# Side-chain swaps in a minibinder against a zinc-binding protein

The target is a zinc-binding protein from Aeromonadaceae, or possibly one domain of it.

Target sequence: MSLKPLALALPLLPFCLLAQPLPGVHEHGFGRLSLALDQQQLVLELLVPAADVVGFEHAPTDEAEQAQLTDALKRVQQADTLFHLSEAAACQLNTSRVLEEDTDAHELEEHADEPEHKHGHHENEHADEHHHEHHDDEPGHNDVLVQYRYRCQQPLALNRLSTTLFEQFPSLTRVELQGIVPAGQIATTLSPEQPAFSW

Starting binder: MSSKNRVKLTATITKNPDGTAFLRLKIEKSKESEEVGKKIYRFFKERGIPLSPEAEKALKKGKGDFQLSEEPLPYLYVRALILLIELIQ

This is the structural model for those sequences.
Amino acid sequence: MSLKPLALALPLLPFCLLAQPLPGVHEHGFGRLSLALDQQQLVLELLVPAADVVGFEHAPTDEAEQAQLTDALKRVQQADTLFHLSEAAACQLNTSRVLEEDTDAHELEEHADEPEHKHGHHENEHADEHHHEHHDDEPGHNDVLVQYRYRCQQPLALNRLSTTLFEQFPSLTRVELQGIVPAGQIATTLSPEQPAFSW
Amino acid sequence: MSSKNRVKLTATITKNPDGTAFLRLKIEKSKESEEVGKKIYRFFKERGIPLSPEAEKALKKGKGDFQLSEEPLPYLYVRALILLIELIQ
């Protein structure tokens, strides 16, 4: 009595709910892309591990690493290289900005109520603790956040996005996309084998 | 050029360990807040975006501090919702 055939309905479910890496683990090679379109305004927001864009996640320690960081942040802002949108939508880039994770609180405030208060002054003398409290949900430590804003002359014609992220940053292997467009919610997983999505 | 802040809207994200999140909104009452809140409400209803009963009530009144949805949403979708709210107000 085997019930394995009941799995036939799974292919129709949103794949973001399948066996994927736990979100609380900062995962190298995995990026996230949010998309919002309303009227003529389109915003893309890319969240990627710094290791995949910069090549390291620590503070730069010398001039070579500083130059590497500066170059990586410049490359990740080259939206016209990284993203190709439906030509019929006539989208033009207005801005590309590298953000701190907490900058999404300019009228918004991210709730950083992490219950850990181990600032490490409780070892006998003290002396340790200022190490990194590593919360992968704390942006700006190990992640790069970039926001791209476009104006589209024909927004209802926007129904496709493709990316060169995997060519430009070869250590990236997957990018989860979630978006809200006039037609509704869109979602997919982009990869080097499938770097484009139509909706 | 923010000499006219018509509506103060604050969003707070509470991220869960499973990669989902809750979005909490706070709308402070003002002359324009009811109009903006109703605009957000109608926009979300038209797109089938689920709203908690608390959120529907607060948006229609243009004031409150409420959780947007009863169920947690994928974190990335929550970020898309924030971007969208920013665009429509």

Every structure and every effect on binding described here comes from computation, not from experiment.

## 1. Position 11

What happens when the binder's first strand takes a swap of A to I at position 11?

Result: Predicted binding is reduced, so the starting design remains the parent, the best design so far. Both side chains rest on target L108, but the pose shifts and binder I82 leaves L108. This spot may suit a small residue.

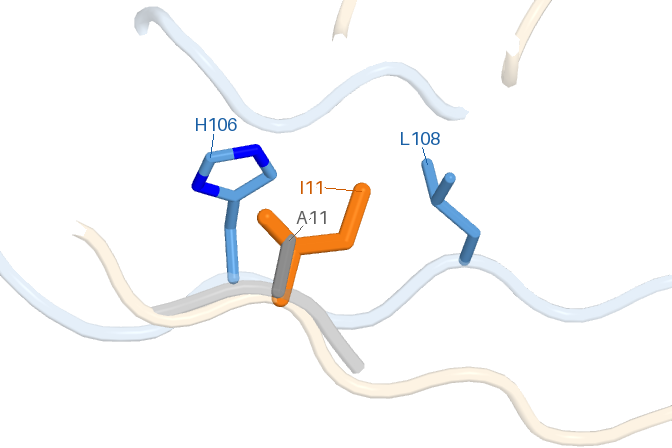
A to I at position 11, with the old side chain gray, the new one orange, and target H106 and L108 blue. In every panel, a dashed line is a polar contact in that particular model; only those that persist from model to model count as bonds in the text.

## 2. Positions 47, 80 and 84

How does the parent respond to R to F at position 47, A to S at 80 and L to P at 84?

Result: The variant is expected to be a weaker binder. It docks differently, and binder positions 80 and 84 both leave target I180. A mid-helix proline could distort the backbone, though this step cannot separate the three swaps.

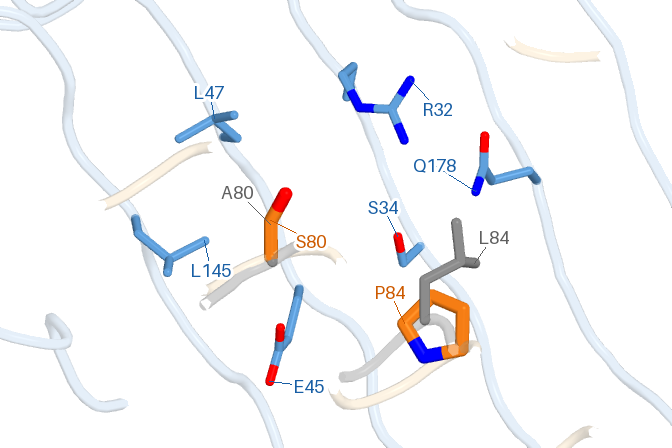
A to S at position 80 and L to P at 84, with target residues including S34 and L145.

## 3. Positions 10, 76 and 79

What about T to N at position 10, L to F at 76 and R to N at 79?

Result: Predicted binding drops. Binder L76 nestles against target strand residues 32–34 and 176–178, whereas F76, in a shifted pose, only grazes R32 and Q178. Binder position 79 loses its salt bridge to target E45, and position 10 its faint contacts.

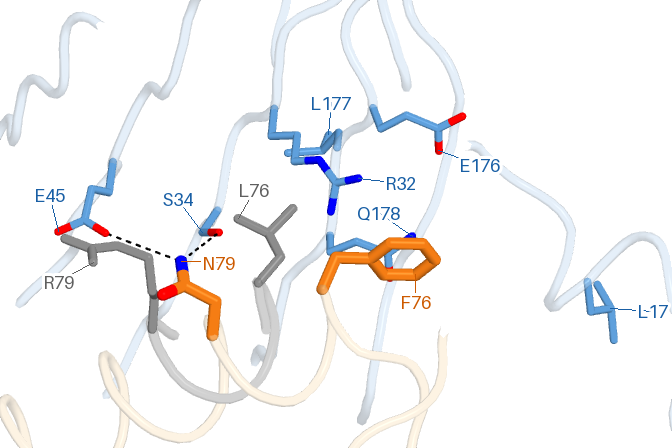
L to F at position 76 and R to N at 79, near target R32, S34, E45 and Q178.

## 4. Position 79

What does R to N at position 79 do alone?

Result: This too gives a weaker predicted binder. Asparagine hydrogen-bonds to target S34 and E45, but the short, neutral side chain apparently cannot replace arginine's charge pairing with E45.

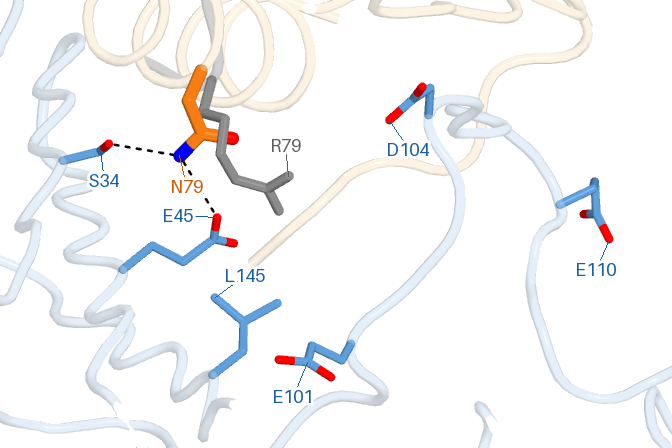
R to N at position 79, beside target S34 and E45.

## 5. Positions 11 and 13

How do A to L at position 11 and I to V at 13 fare?

Result: Predicted binding is reduced. Binder V13 settles on target L108, but L11 only brushes that residue and binder I82 loses it. This fits a preference for a small residue at 11, without isolating it.

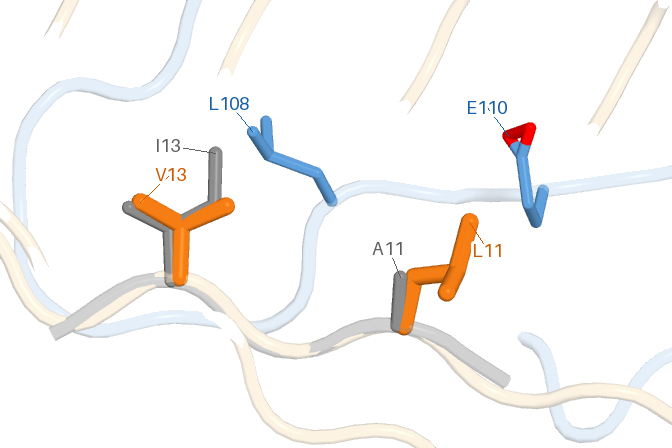
A to L at position 11 and I to V at 13, with target L108 and E110.

## 6. Position 15

Does K to R at position 15 alter the prediction?

Result: Predicted binding is essentially unchanged, and the starting design is still the parent. The lysine has no lasting partner, while arginine skims target P23, G24, V25 and D104, probably too lightly to matter.

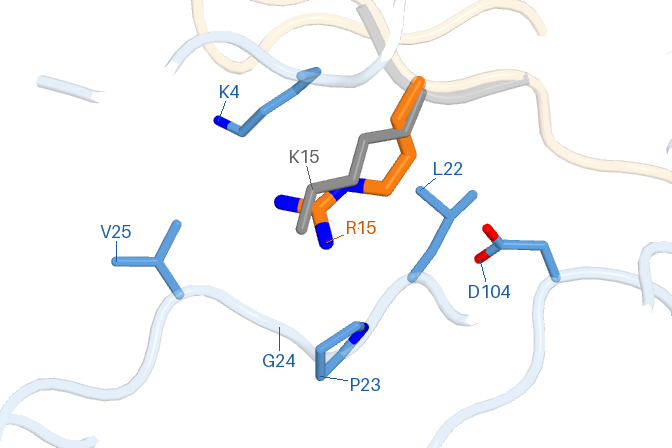
K to R at position 15, near target P23, G24, V25 and D104.

## 7. Positions 12 and 89

What follows from T to K at position 12 and Q to L at 89?

Result: Predicted binding is improved, and this variant becomes the parent. Neither old residue engages the target steadily. Now K12 lightly touches target D104 and A105, and L89 lies against target L108. Either charge attraction or the added hydrophobic contact could be responsible.

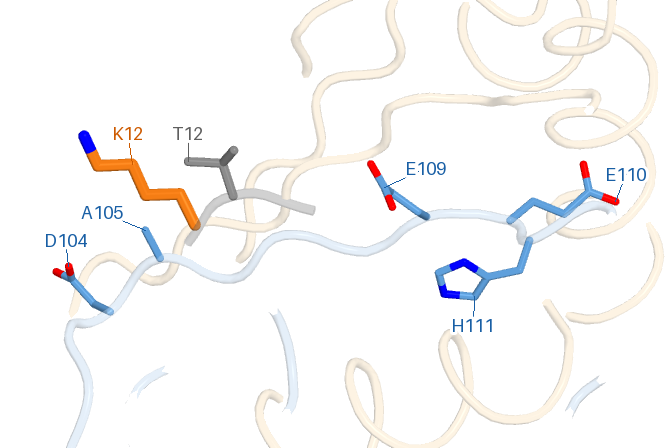
T to K at position 12, near target D104 and A105.

## 8. Position 77

How does Y to T at position 77 compare?

Result: Predicted binding holds level, so the parent keeps tyrosine. Threonine gives up the ring's contacts with target I180 and Q185 but hydrogen-bonds to Q178, while binder R47 gains target I180 and G184. The gains and losses may cancel.

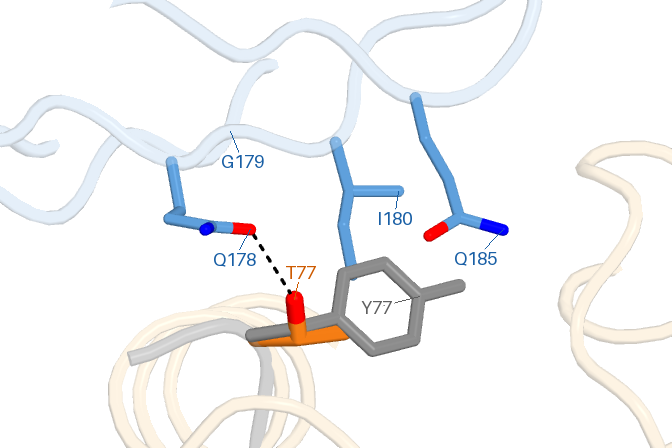
Y to T at position 77, with target Q178, G179, I180 and Q185.

## 9. Position 88

What is the effect of I to Y at position 88?

Result: The variant is expected to be a stronger binder and becomes the parent. Both side chains make only glancing contact with target D38, and binder I82 loses target L108, so the contacts do not explain the gain.

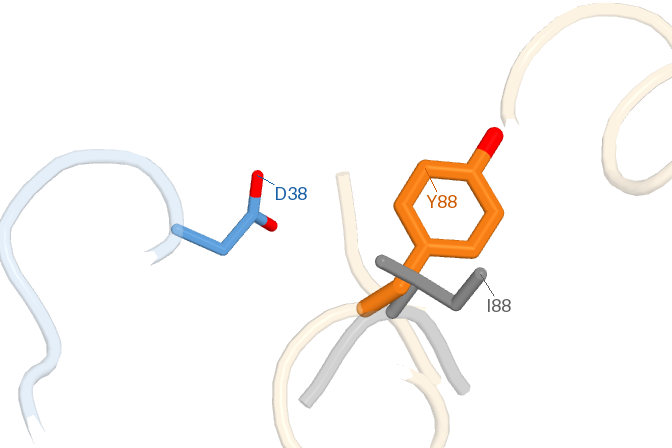
I to Y at position 88, beside target D38.

## 10. Position 43

What if a charge replaces a ring, with F to K at position 43?

Result: Predicted binding stays about the same, and the swap is not kept. Phenylalanine leans on target D38, whereas lysine forms a salt bridge with it. The cost of taking water away from both charges may offset their attraction.

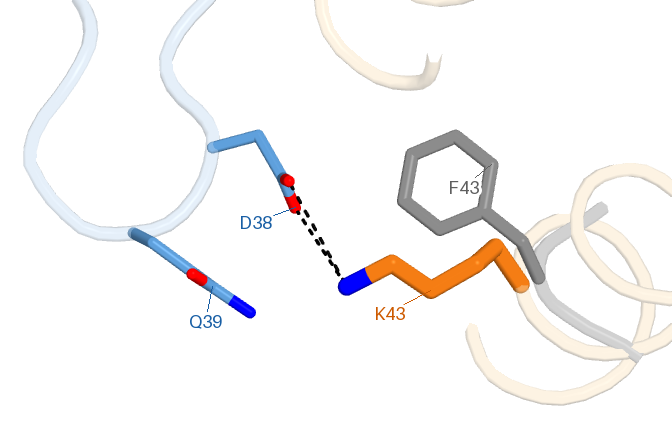
F to K at position 43, with target D38 and Q39.

## 11. Position 9

How does the first strand take L to K at position 9?

Result: Predicted binding is sharply reduced. Binder L9 holds target L108 through both side-chain packing and a backbone-to-backbone hydrogen bond. Lysine keeps neither, and the pose shifts, suggesting that leucine helps hold the two strands together.

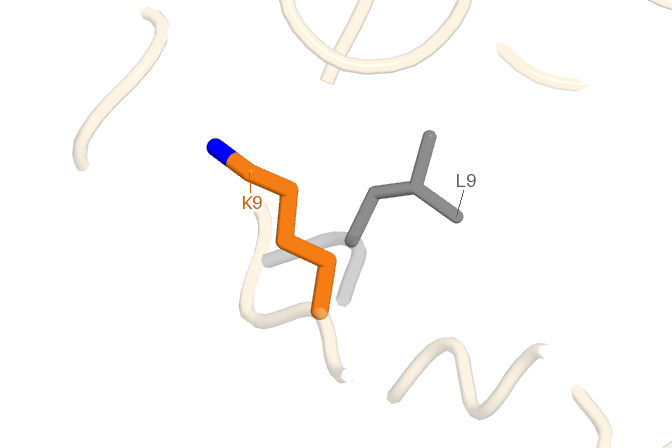
L to K at position 9, with no target residue near enough to draw.

## 12. Position 76

What comes of L to P at position 76?

Result: Predicted binding is improved, and P76 joins the parent. Proline keeps target R32, E176 and Q178, lets go of L33 and L177, and makes a backbone hydrogen bond to S34. It sits in the first turn of the binder's third helix, where its rigid ring is usually well tolerated and may steady the backbone.

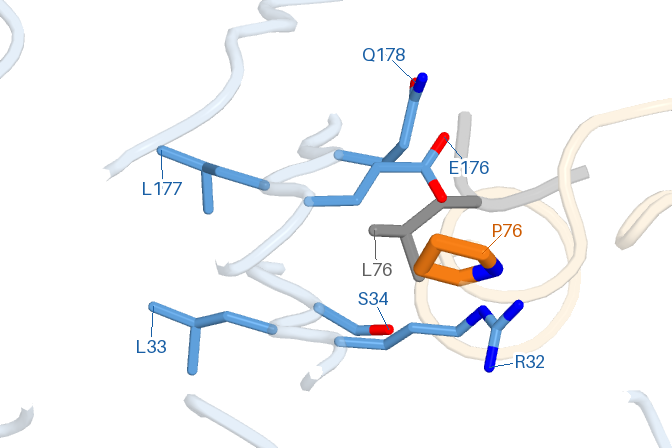
L to P at position 76, against target R32, S34, E176 and Q178.

## 13. Position 3

Does S to I at position 3 make a difference?

Result: The variant is expected to bind about as well, and the parent stays. Serine's backbone hydrogen bond to target A112 disappears and isoleucine finds no stable partner, so this binder loop contact seems to contribute little.

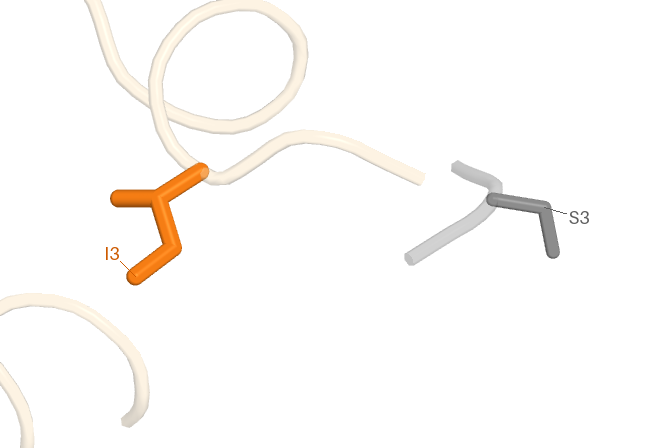
S to I at position 3, with no target residue near enough to draw.

## 14. Positions 43, 77 and 84

What do F to K at position 43, Y to F at 77 and L to F at 84 do together?

Result: Predicted binding is about unchanged, and the parent stands. Binder K43 pairs with target D38, F77 retains tyrosine's packing partners, and F84 trades target A36 for D38 while keeping I180. Binder L87 loses target A36 and V43, perhaps offsetting any gain.

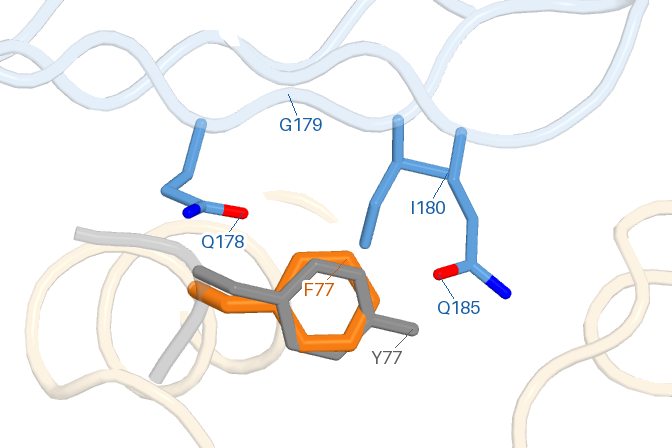
Y to F at position 77, with target Q178, G179, I180 and Q185.

## 15. Positions 43, 49 and 84

And F to K at position 43, I to V at 49 and L to F at 84?

Result: This combination is expected to be a stronger binder, and all three swaps carry forward. K43 and F84 make the same contacts as in step 14, while V49, in a binder loop, newly grazes target I180. The pose shifts, bringing binder F44 onto target I180 and binder R47 onto target D38 and the backbone of L37. Step 14 also alters position 77, so V49 cannot take sole credit.

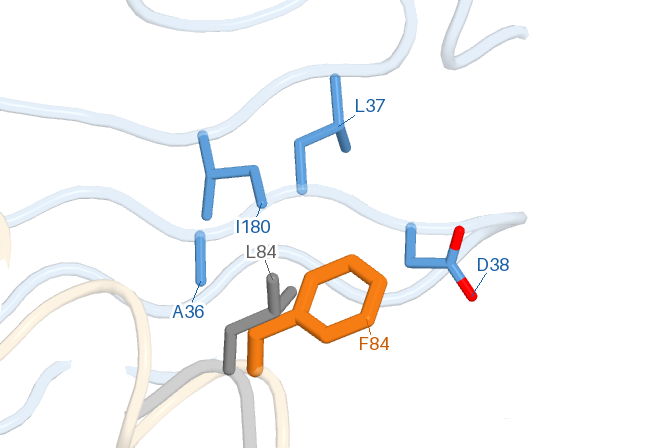
L to F at position 84, among target A36, L37, D38 and I180.

## 16. Positions 9, 81 and 86

Where do L to Y at position 9, L to F at 81 and E to R at 86 lead?

Result: Predicted binding is reduced, and the parent is retained. The charge reversal at 86 removes a salt bridge to target R149, and F81 only skims target I180, where leucine fits snugly. As the pose shifts, binder position 9 trades a faint contact with target L108 for one with A112. Any of these could contribute.

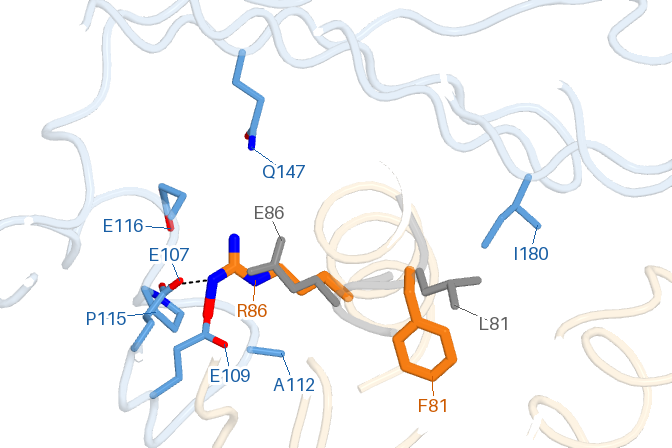
E to R at position 86 and L to F at 81, near target E107, Q147 and I180.

## What this target wants from a binder

The best design comes from step 15 and is expected to be a far stronger binder than the starting one. It carries K12, K43, V49, P76, F84, Y88 and L89.

Final binder: MSSKNRVKLTAKITKNPDGTAFLRLKIEKSKESEEVGKKIYRKFKERGVPLSPEAEKALKKGKGDFQLSEEPLPYPYVRALILFIELYL

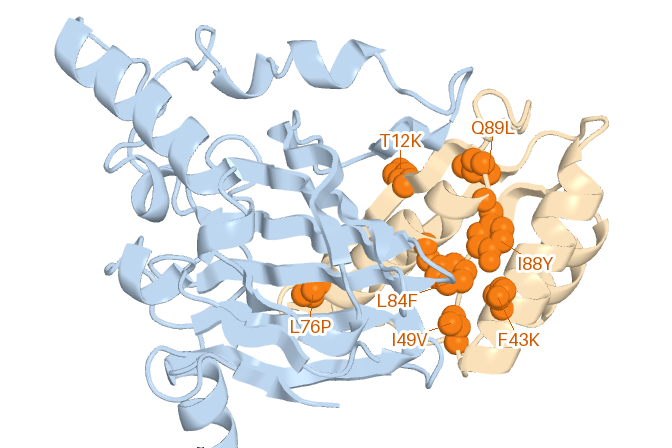
The final complex, with the target pale blue, the binder pale orange and side chains that differ from the start as orange spheres.

The predictions favor a binder whose third helix lies across the target's strands. Compact P76 meets target R32, E176 and Q178, while a positive residue at 79 and a negative one at 86 pair with target E45 and R149. Hydrophobic binder residues F44, L81 and F84 cover target I180, and binder L83 rests on target V43. Binder K43, R47 and Y88 gather around target D38, although of these only Y88 improves predicted binding as a lone swap.

Target L108 offers a second hydrophobic site, where the predictions favor leucine at binder position 9 and alanine at 11. They disfavor lysine at 9 most strongly, and also isoleucine at 11 and asparagine at 79. Phenylalanine at 76 or 81, proline at 84 and arginine at 86 look risky too, though each appears only alongside other swaps.